The target is a bacterial putative N-acetylmannosamine-6-phosphate 2-epimerase: MQMDIIQKLENGLIVSCQALEGEPLHSPFIMAKMAKAAEIGGAVAIRANGYEDIVAIKKEVSIPVIGLIKKRYEGYAPYITPTMEEVDKVIEAGADIVAIDATKAYKPGGLTTGEFLKRIKEKYPKILVMADISTYEEGIEAEKLGFDLISTTLSGYTEYSPELEGPDYELIERLARKVNVPIIAEGRIWTPEEAVKALEKGAYAVVVGTAITRPHEITRRFVTFIKERRYSNVRAK

The starting binder is a nanobody, numbered sequentially along its chain: QLQLVESGGGLVQAGGSMRLSCAASRNINFMFMGWHRQAPGKQRELVAKIGKEETDYADSVKGRFTISRDNTKNTVYLQMNSLKVEDTAVYYCAAWYNNATQPYWGQGTQVTVSS

Predicted starting complex, target first:
């Protein structure tokens, strides 16, 4: 049940299957096939955005689905599943875990993260909730508030968190040493070596998105590295 | 699934000491671990629990029992000193995630304290 789902994640790879509007792969059908490919490759769970994507992915894979809905509300910084409307839809779509913005920023309606989590747990007492956080202090608070999982998803995406070129290993390590809630490493993980390093720093599981499921960004990374090598060779001569 | 296996129980004289061990079949790094006991005719009660830095004890055992863990071995221990006849019970290892409604339980190990 709840404990079985969390144990399925242990030392595993979670694949984030998300394509934004305007991306060539923006389609519930394509995201479901992407998720199936990830499952065949050994992923332990899928992270998915949007009602239709979650429904399609749930029909295609047997591994857990971490669901969210990205939606912006005027005057509020949170956009990851920021209200009960999005929570209700994520659960209706069949997600096994709901991911929400668990930063210190107020949720729409002026709710604190704690007040919002309380509403979720009151309506859905058995649902697992993942805290997407950006800082150590937000992770400590997420444990106190009663989140089931804590993910480093928003590190580098809030005005007050560090902008790092790679994974936020220090955040992962500090939280993993301190809290009694599984730490999920997410963000700027491009290589298998970086994923393994996140696990070595104490993450319970790792999420990889862009490096697996966004071919236009993968292509851009290759092109950039080829251009930098060409520039470096010209200089060295 | 997570499996918990207790060991170290048995017969001991009052005033004596005993150490219980609980081996977990999976990673326990993010779980609370604990010991519960059930005396004949009584309800199961929490004896001690441990998180990463947190410990808590039932009042009846404070100062006599010490819980500890070795996450590299996926093992939790209960050191029981100054044992009393009323400590006689089946001792169960438990593991749970924060705010979980149902812990994982071991099969239990008998501790009998003779006068």
């Amino acid at each position: 049940m709840q404990m079985d789902i969390i144990q399925k994640l242990e030392n595993g790879l979670i694949v984030s299957c998300q394509a934004l509007e305007g991306e060539p792969l923006h389609s519930p059908f394509i995201m479901a096939k992407m998720a199936k490919a990830a499952e065949i490759g050994g992923a332990v769970a899928i992270r998915a955005n949007g009602y239709e994507d979650i429904v399609a992915i749930k029909k295609e894979v047997s591994i857990p689905v971490i669901g969210l809905i990205k939606k912006r509300y005027e005057g509020y910084a949170p956009y990851i599943t920021p209200t009960m409307e999005e929570v209700d839809k994520v659960i209706e779509a069949g997600a096994d875990i709901v991911a929400i913005d668990a930063t210190k920023a107020y949720k729409p309606g002026g709710l604190t993260t704690g007040e919002f989590l309380k509403r979720i747990k009151e309506k859905y007492p058995k649902i697992l909730v993942m805290a997407d956080i950006s800082t150590y202090e937000e992770g400590i608070e997420a444990e106190k508030l009663g989140f089931d999982l804590i993910s480093t998803t928003l590190s580098g995406y809030t005005e007050y968190s560090p902008e790092l070129e790679g994974p936020d290993y220090e955040l992962i390590e500090r939280l993993a040493r301190k809290v009694n809630v599984p730490i999920i490493a997410e963000g700027r993980i491009w290589t298998p070596e970086e994923a393994v390093k996140a696990l070595e720093k104490g993450a319970y599981a790792v999420v990889v998105g862009t490096a697996i499921t966004r071919p236009h960004e993968i292509t851009r990374r290759f092109v950039t590295f080829i251009k930098e090598r060409r520039y470096s060779n010209v200089r060295a001569k | 699934q997570l499996q918990l296996v207790e060991s170290g129980g048995g017969l001991v004289q009052a005033g004596g000491s005993m150490r219980l061990s609980c081996a977990a079949s999976r990673n326990i790094n993010f779980m609370f671990m604990g010991w519960h006991r059930q005396a004949p005719g009584k309800q199961r009660e929490l004896v001690a629990k441990i998180g990463k830095e947190e410990t808590d004890y039932a009042d009846s055992v404070k100062g006599r029992f010490t819980i500890s863990r070795d996450n590299t071995k996926n093992t939790v221990y209960l050191q029981m000193n100054s044992l009393k006849v009323e400590d006689t019970a089946v001792y169960y290892c438990a593991a749970w995630y924060n705010n979980a409604t149902q812990p994982y339980w071991g099969q239990g190990t008998q501790v009998t304290v003779s006068s």

All structures and outcomes here are computed predictions, not measurements.

Does mutating the binder with F30Y and E53D do anything to binding? Yes, it is predicted to weaken it. In CDR1, Tyr30 keeps Phe30's contacts with a largely hydrophobic target patch (Ala176, Val181, Pro182, Ile183 and Tyr204) and adds a hydrogen bond to the target's Gly202 backbone. In CDR2, Asp53 loses Glu53's salt bridge to target Lys178, perhaps because it is too short. The starting design remains the incumbent, the best so far and the parent of the next variant.

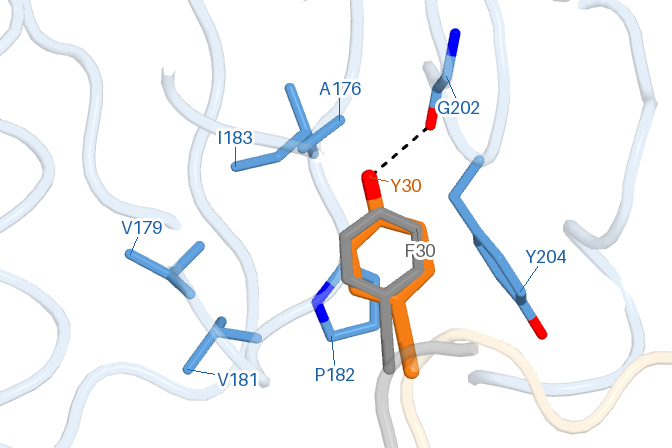
F30Y, with the old side chain gray, the new one orange, and target residues including Pro182, Gly202 and Tyr204 blue. Dashes in these pictures mark polar contacts in a single prediction; the text counts only contacts that most of the models share.

Is F30Y alone a gain-of-affinity mutation? No, predicted affinity is about the same, and Phe30 stays. The ring occupies the same patch, and the bond to target Gly202 brings no evident benefit. This points to E53D as the likely cause of the previous loss.

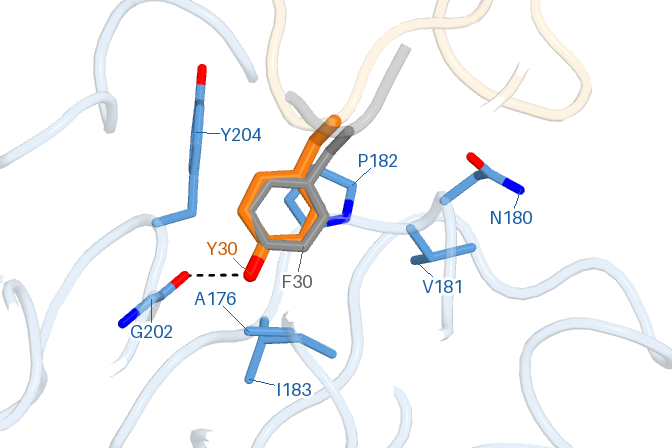
F30Y beside target Ala176, Pro182, Gly202 and Tyr204.

Is the variant with G51Y, N99Y and Y104A affinity-enhancing, affinity-reducing or neutral? Strongly affinity-reducing, by prediction, and it is discarded. In the incumbent, CDR2's Gly51 grazes target Asn180. In CDR3, Asn99 hydrogen-bonds to the target's Gly146 backbone, and Tyr104 engages target Met3, Asp4 and Gln7. The variant cannot be placed reliably on the target, and no single mutation can be blamed.

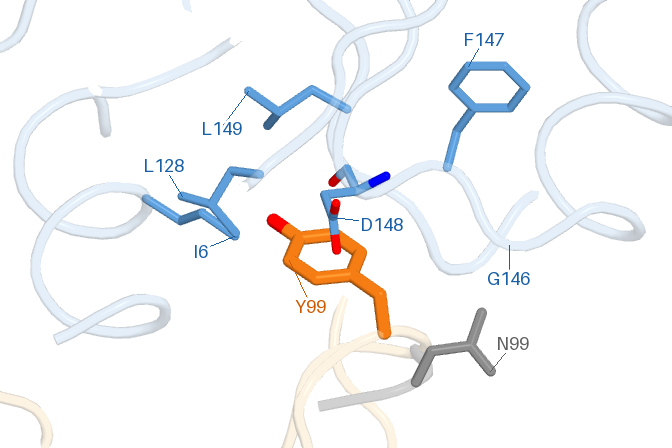
N99Y, overlaid on the earlier design's pose, near target Gly146, Phe147 and Asp148.

Plainly put, does P103A help or harm binding? It is predicted to help, and Ala103 is carried forward. Pro103 in CDR3 has no stable target contact, and alanine only brushes target Met3. Nearby, however, binder Asn98 now meets target Val181, and binder Ala100 meets Met3. Removing proline's backbone constraint may let the loop settle more closely.

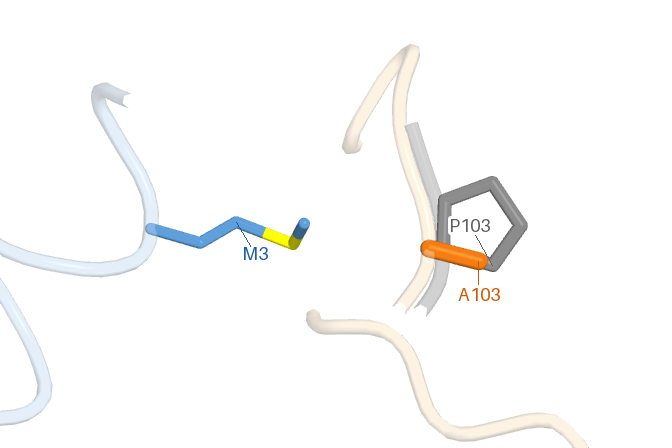
P103A beside target Met3.

Does N29F hurt binding? No, modelled binding is essentially unchanged, and the incumbent stands. Asn29 in CDR1 has no lasting contact, whereas Phe29 rests against target Ala176. Elsewhere, binder Lys52 gains a hydrogen bond to the target backbone and binder Asn99 loses one, so the changes may offset each other.

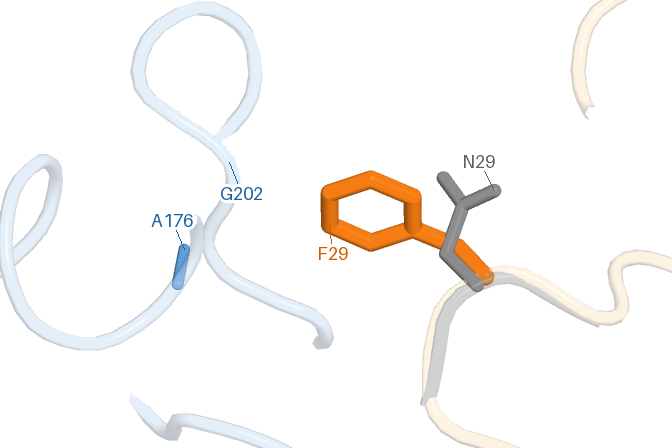
N29F near target Ala176 and Gly202.

Do M31L and Y97F give the target a stronger partner than the incumbent? No, the prediction is an equivalent one, and neither is kept. In CDR1, Leu31 gives up Met31's faint contact with target Gln7. In CDR3, Phe97 loses the hydrogen bond to target Tyr204 but still lies against target Met3, Ile6, Gln7 and Pro182. The ring seems to matter more than its hydroxyl.

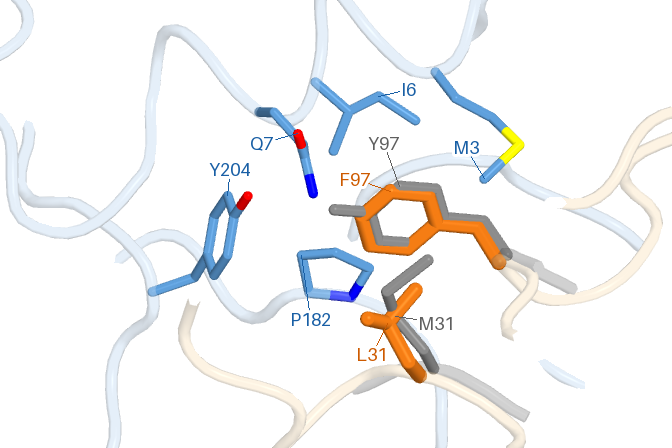
Y97F and M31L with target Met3, Ile6, Gln7, Pro182 and Tyr204.

Does M31Y affect binding at all? Yes, it greatly weakens predicted binding, so Met31 stays. Tyr31 gains a hydrogen bond to target Gln7, but binder Asn27 and Lys52 lose their packing against target Glu10 and Lys178, respectively. The bulky ring may displace its neighbours, though the contacts hardly explain so large a loss.

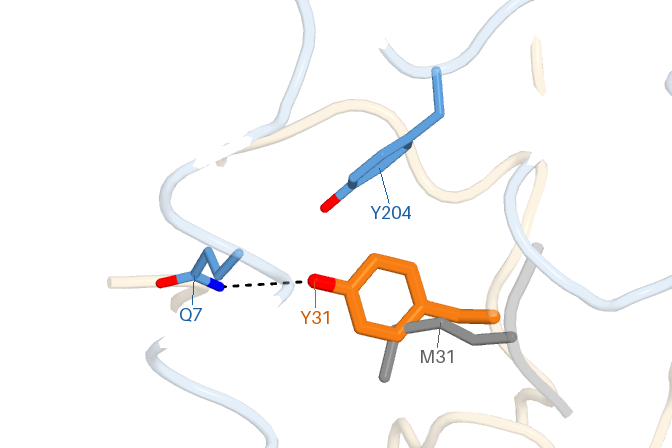
M31Y near target Gln7 and Tyr204.

Does N99V bring a gain in affinity? No, computed affinity falls sharply, and the variant is dropped. Binder Asn99 sits against target Gly146 and hydrogen-bonds to its backbone, while the valine variant has no dependable binding position. Valine's branched, nonpolar side chain cannot form such a bond, which suggests that this site needs a polar partner.

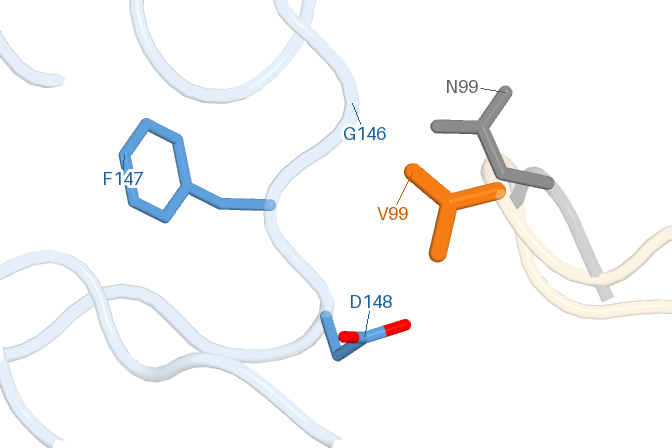
N99V with target Gly146, Phe147 and Asp148.

Should Y97S with Y104V be classed as enhancing, reducing or neutral? Reducing, with a large predicted loss of affinity, so both tyrosines stay. In the incumbent, these CDR3 rings cover Met3 and Gln7 on the target's N-terminal helix, and Tyr97 also reaches target Ile6, Pro182 and Tyr204. No convincing complex emerges with the smaller residues. Lost packing is a plausible cause, but the two effects cannot be separated.

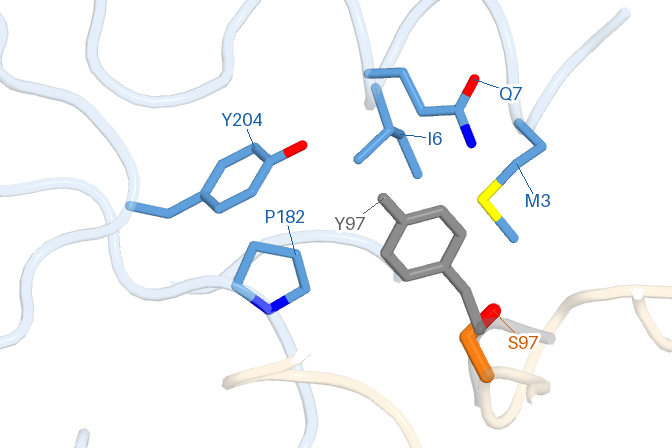
Y97S with target Met3, Ile6, Gln7, Pro182 and Tyr204.

Does F32T help or harm? It harms modelled binding and is not kept. Phe32 in CDR1 leans on target Asn180, and Thr32 hydrogen-bonds to it instead. Binder Phe30 and Met31 also gain contacts with Asn180, but binder Lys52 and Glu54 lose their hydrogen bonds to it. The ring may help hold this target loop where CDR2 can engage it.

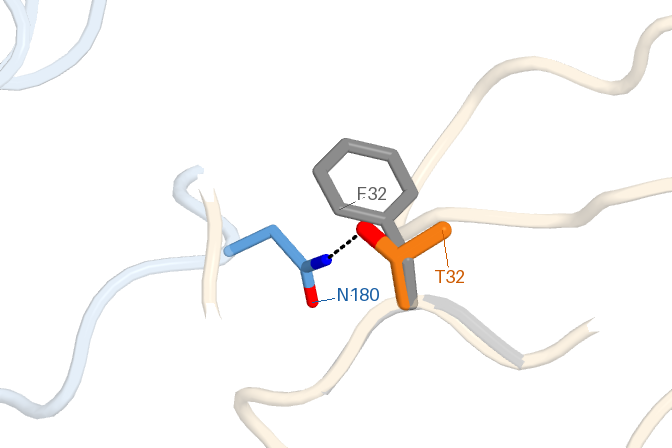
F32T beside target Asn180.

Do E53Q and N98K hurt binding? No, they are predicted to help, and both join the incumbent. Binder Gln53 replaces the salt bridge to target Lys178 with a hydrogen bond and packing, so reach may matter more than charge there. In CDR3, Asn98 bonds to the target's Glu143 backbone and touches its Val181. Lys98 instead lies along target Glu143 and Asn180, with a backbone-to-backbone hydrogen bond to the latter. A positive charge plausibly suits the acidic Glu143, but neither mutation is tested alone.

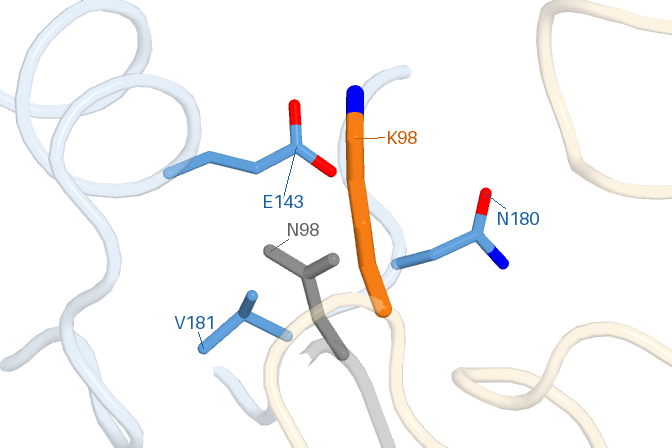
N98K with target Glu143, Asn180 and Val181.

Would N99S make a stronger partner for the target? No, an equivalent one is expected, and Asn99 stays. The asparagine now hydrogen-bonds to the backbones of target Glu143 and Phe147, while serine bonds to target Asp148, and some neighbouring contacts with target Asn180 disappear. Set beside the valine result, this suggests that a compact hydrogen-bonding side chain is what counts.

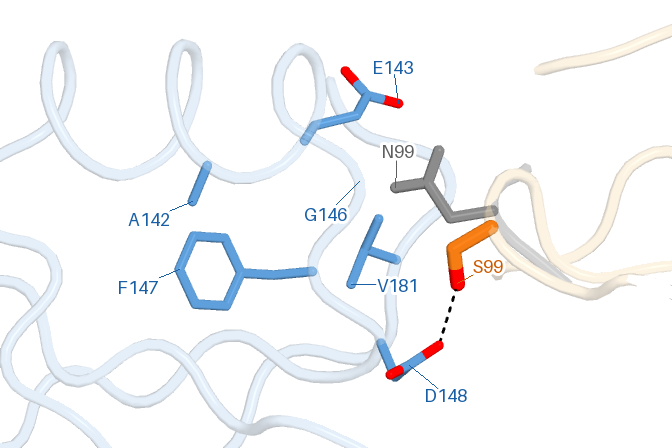
N99S among target Glu143, Gly146, Phe147 and Asp148.

Does A100L do anything to binding? Not really: it is computed to be neutral, and Ala100 stays. This CDR3 position trades contact with target Met3 for Gln2. Binder Lys98 gains a salt bridge to target Glu143, but backbone hydrogen bonds to target Asn180 are lost, possibly cancelling the gain.

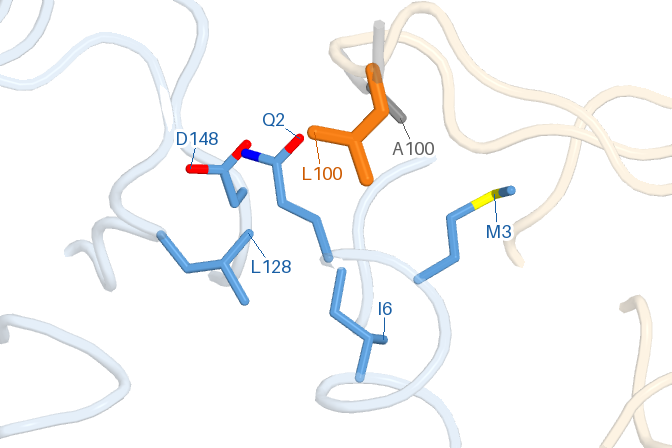
A100L near target Gln2, Met3 and Ile6.

Is Y104K a gain-of-affinity mutation? No, predicted affinity is essentially unchanged, and the incumbent stands. Binder Lys104 still contacts target Met3 but gives up tyrosine's packing against target Gln7 and its hydrogen bonds to target Asp4 and the Met3 backbone. Those bonds appear dispensable, perhaps because lysine's long chain still covers Met3.

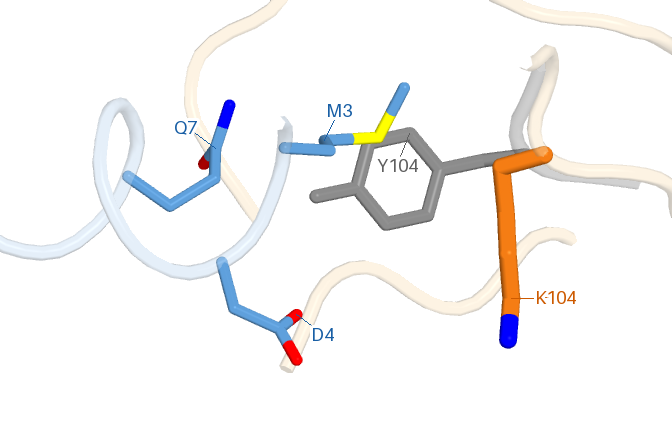
Y104K with target Met3, Asp4 and Gln7.

Is the combination of N29F, Y97F and Q102G affinity-enhancing, affinity-reducing or neutral? Affinity-enhancing, by prediction, and all three are kept. Binder Phe29 settles on target Ala176, where Asn29 only skims the target. Binder Phe97 loses hydrogen bonds to target Gln7 and Tyr204 but packs against the latter. CDR3's Gly102, like the glutamine it replaces, hardly reaches the target, and binder Lys98 gains a salt bridge to target Glu143. Glycine may let the loop adjust. Although N29F and Y97F appear in earlier neutral variants, the background has changed, so Q102G cannot take sole credit.

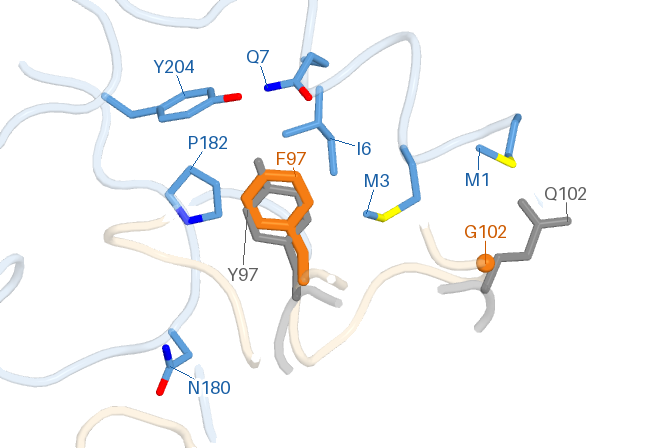
Y97F and Q102G near target Met3, Ile6, Pro182 and Tyr204.

The best design overall carries N29F, E53Q, Y97F, N98K, Q102G and P103A, and is predicted to bind far better than the start: QLQLVESGGGLVQAGGSMRLSCAASRNIFFMFMGWHRQAPGKQRELVAKIGKQETDYADSVKGRFTISRDNTKNTVYLQMNSLKVEDTAVYYCAAWFKNATGAYWGQGTQVTVSS

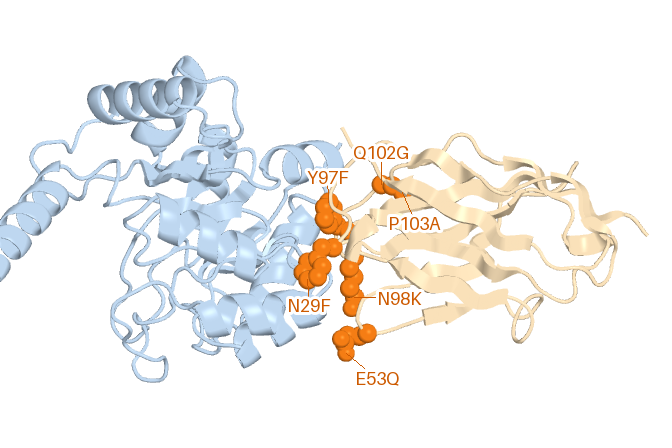
The final complex, with the target pale blue, the binder pale orange and the mutated side chains as orange spheres.

For this target, the predictions favor aromatic rings at binder positions 30 and 97, covering the hydrophobic surface around target Pro182 and Tyr204, with no need for hydroxyls. They favor Phe32 against target Asn180, which the binder's backbone also grips at positions 30, 31 and 52. Among the polar positions, they favor a side chain at 53 long enough to reach target Lys178, a lysine at 98 beside target Glu143 (tested only with Gln53), and asparagine or serine at 99. Alanine is preferred to proline at 103, and either tyrosine or lysine serves at 104, against target Met3. They argue against tyrosine at 31, threonine at 32, valine at 99, probably aspartate at 53, and shrinking 97 and 104 together.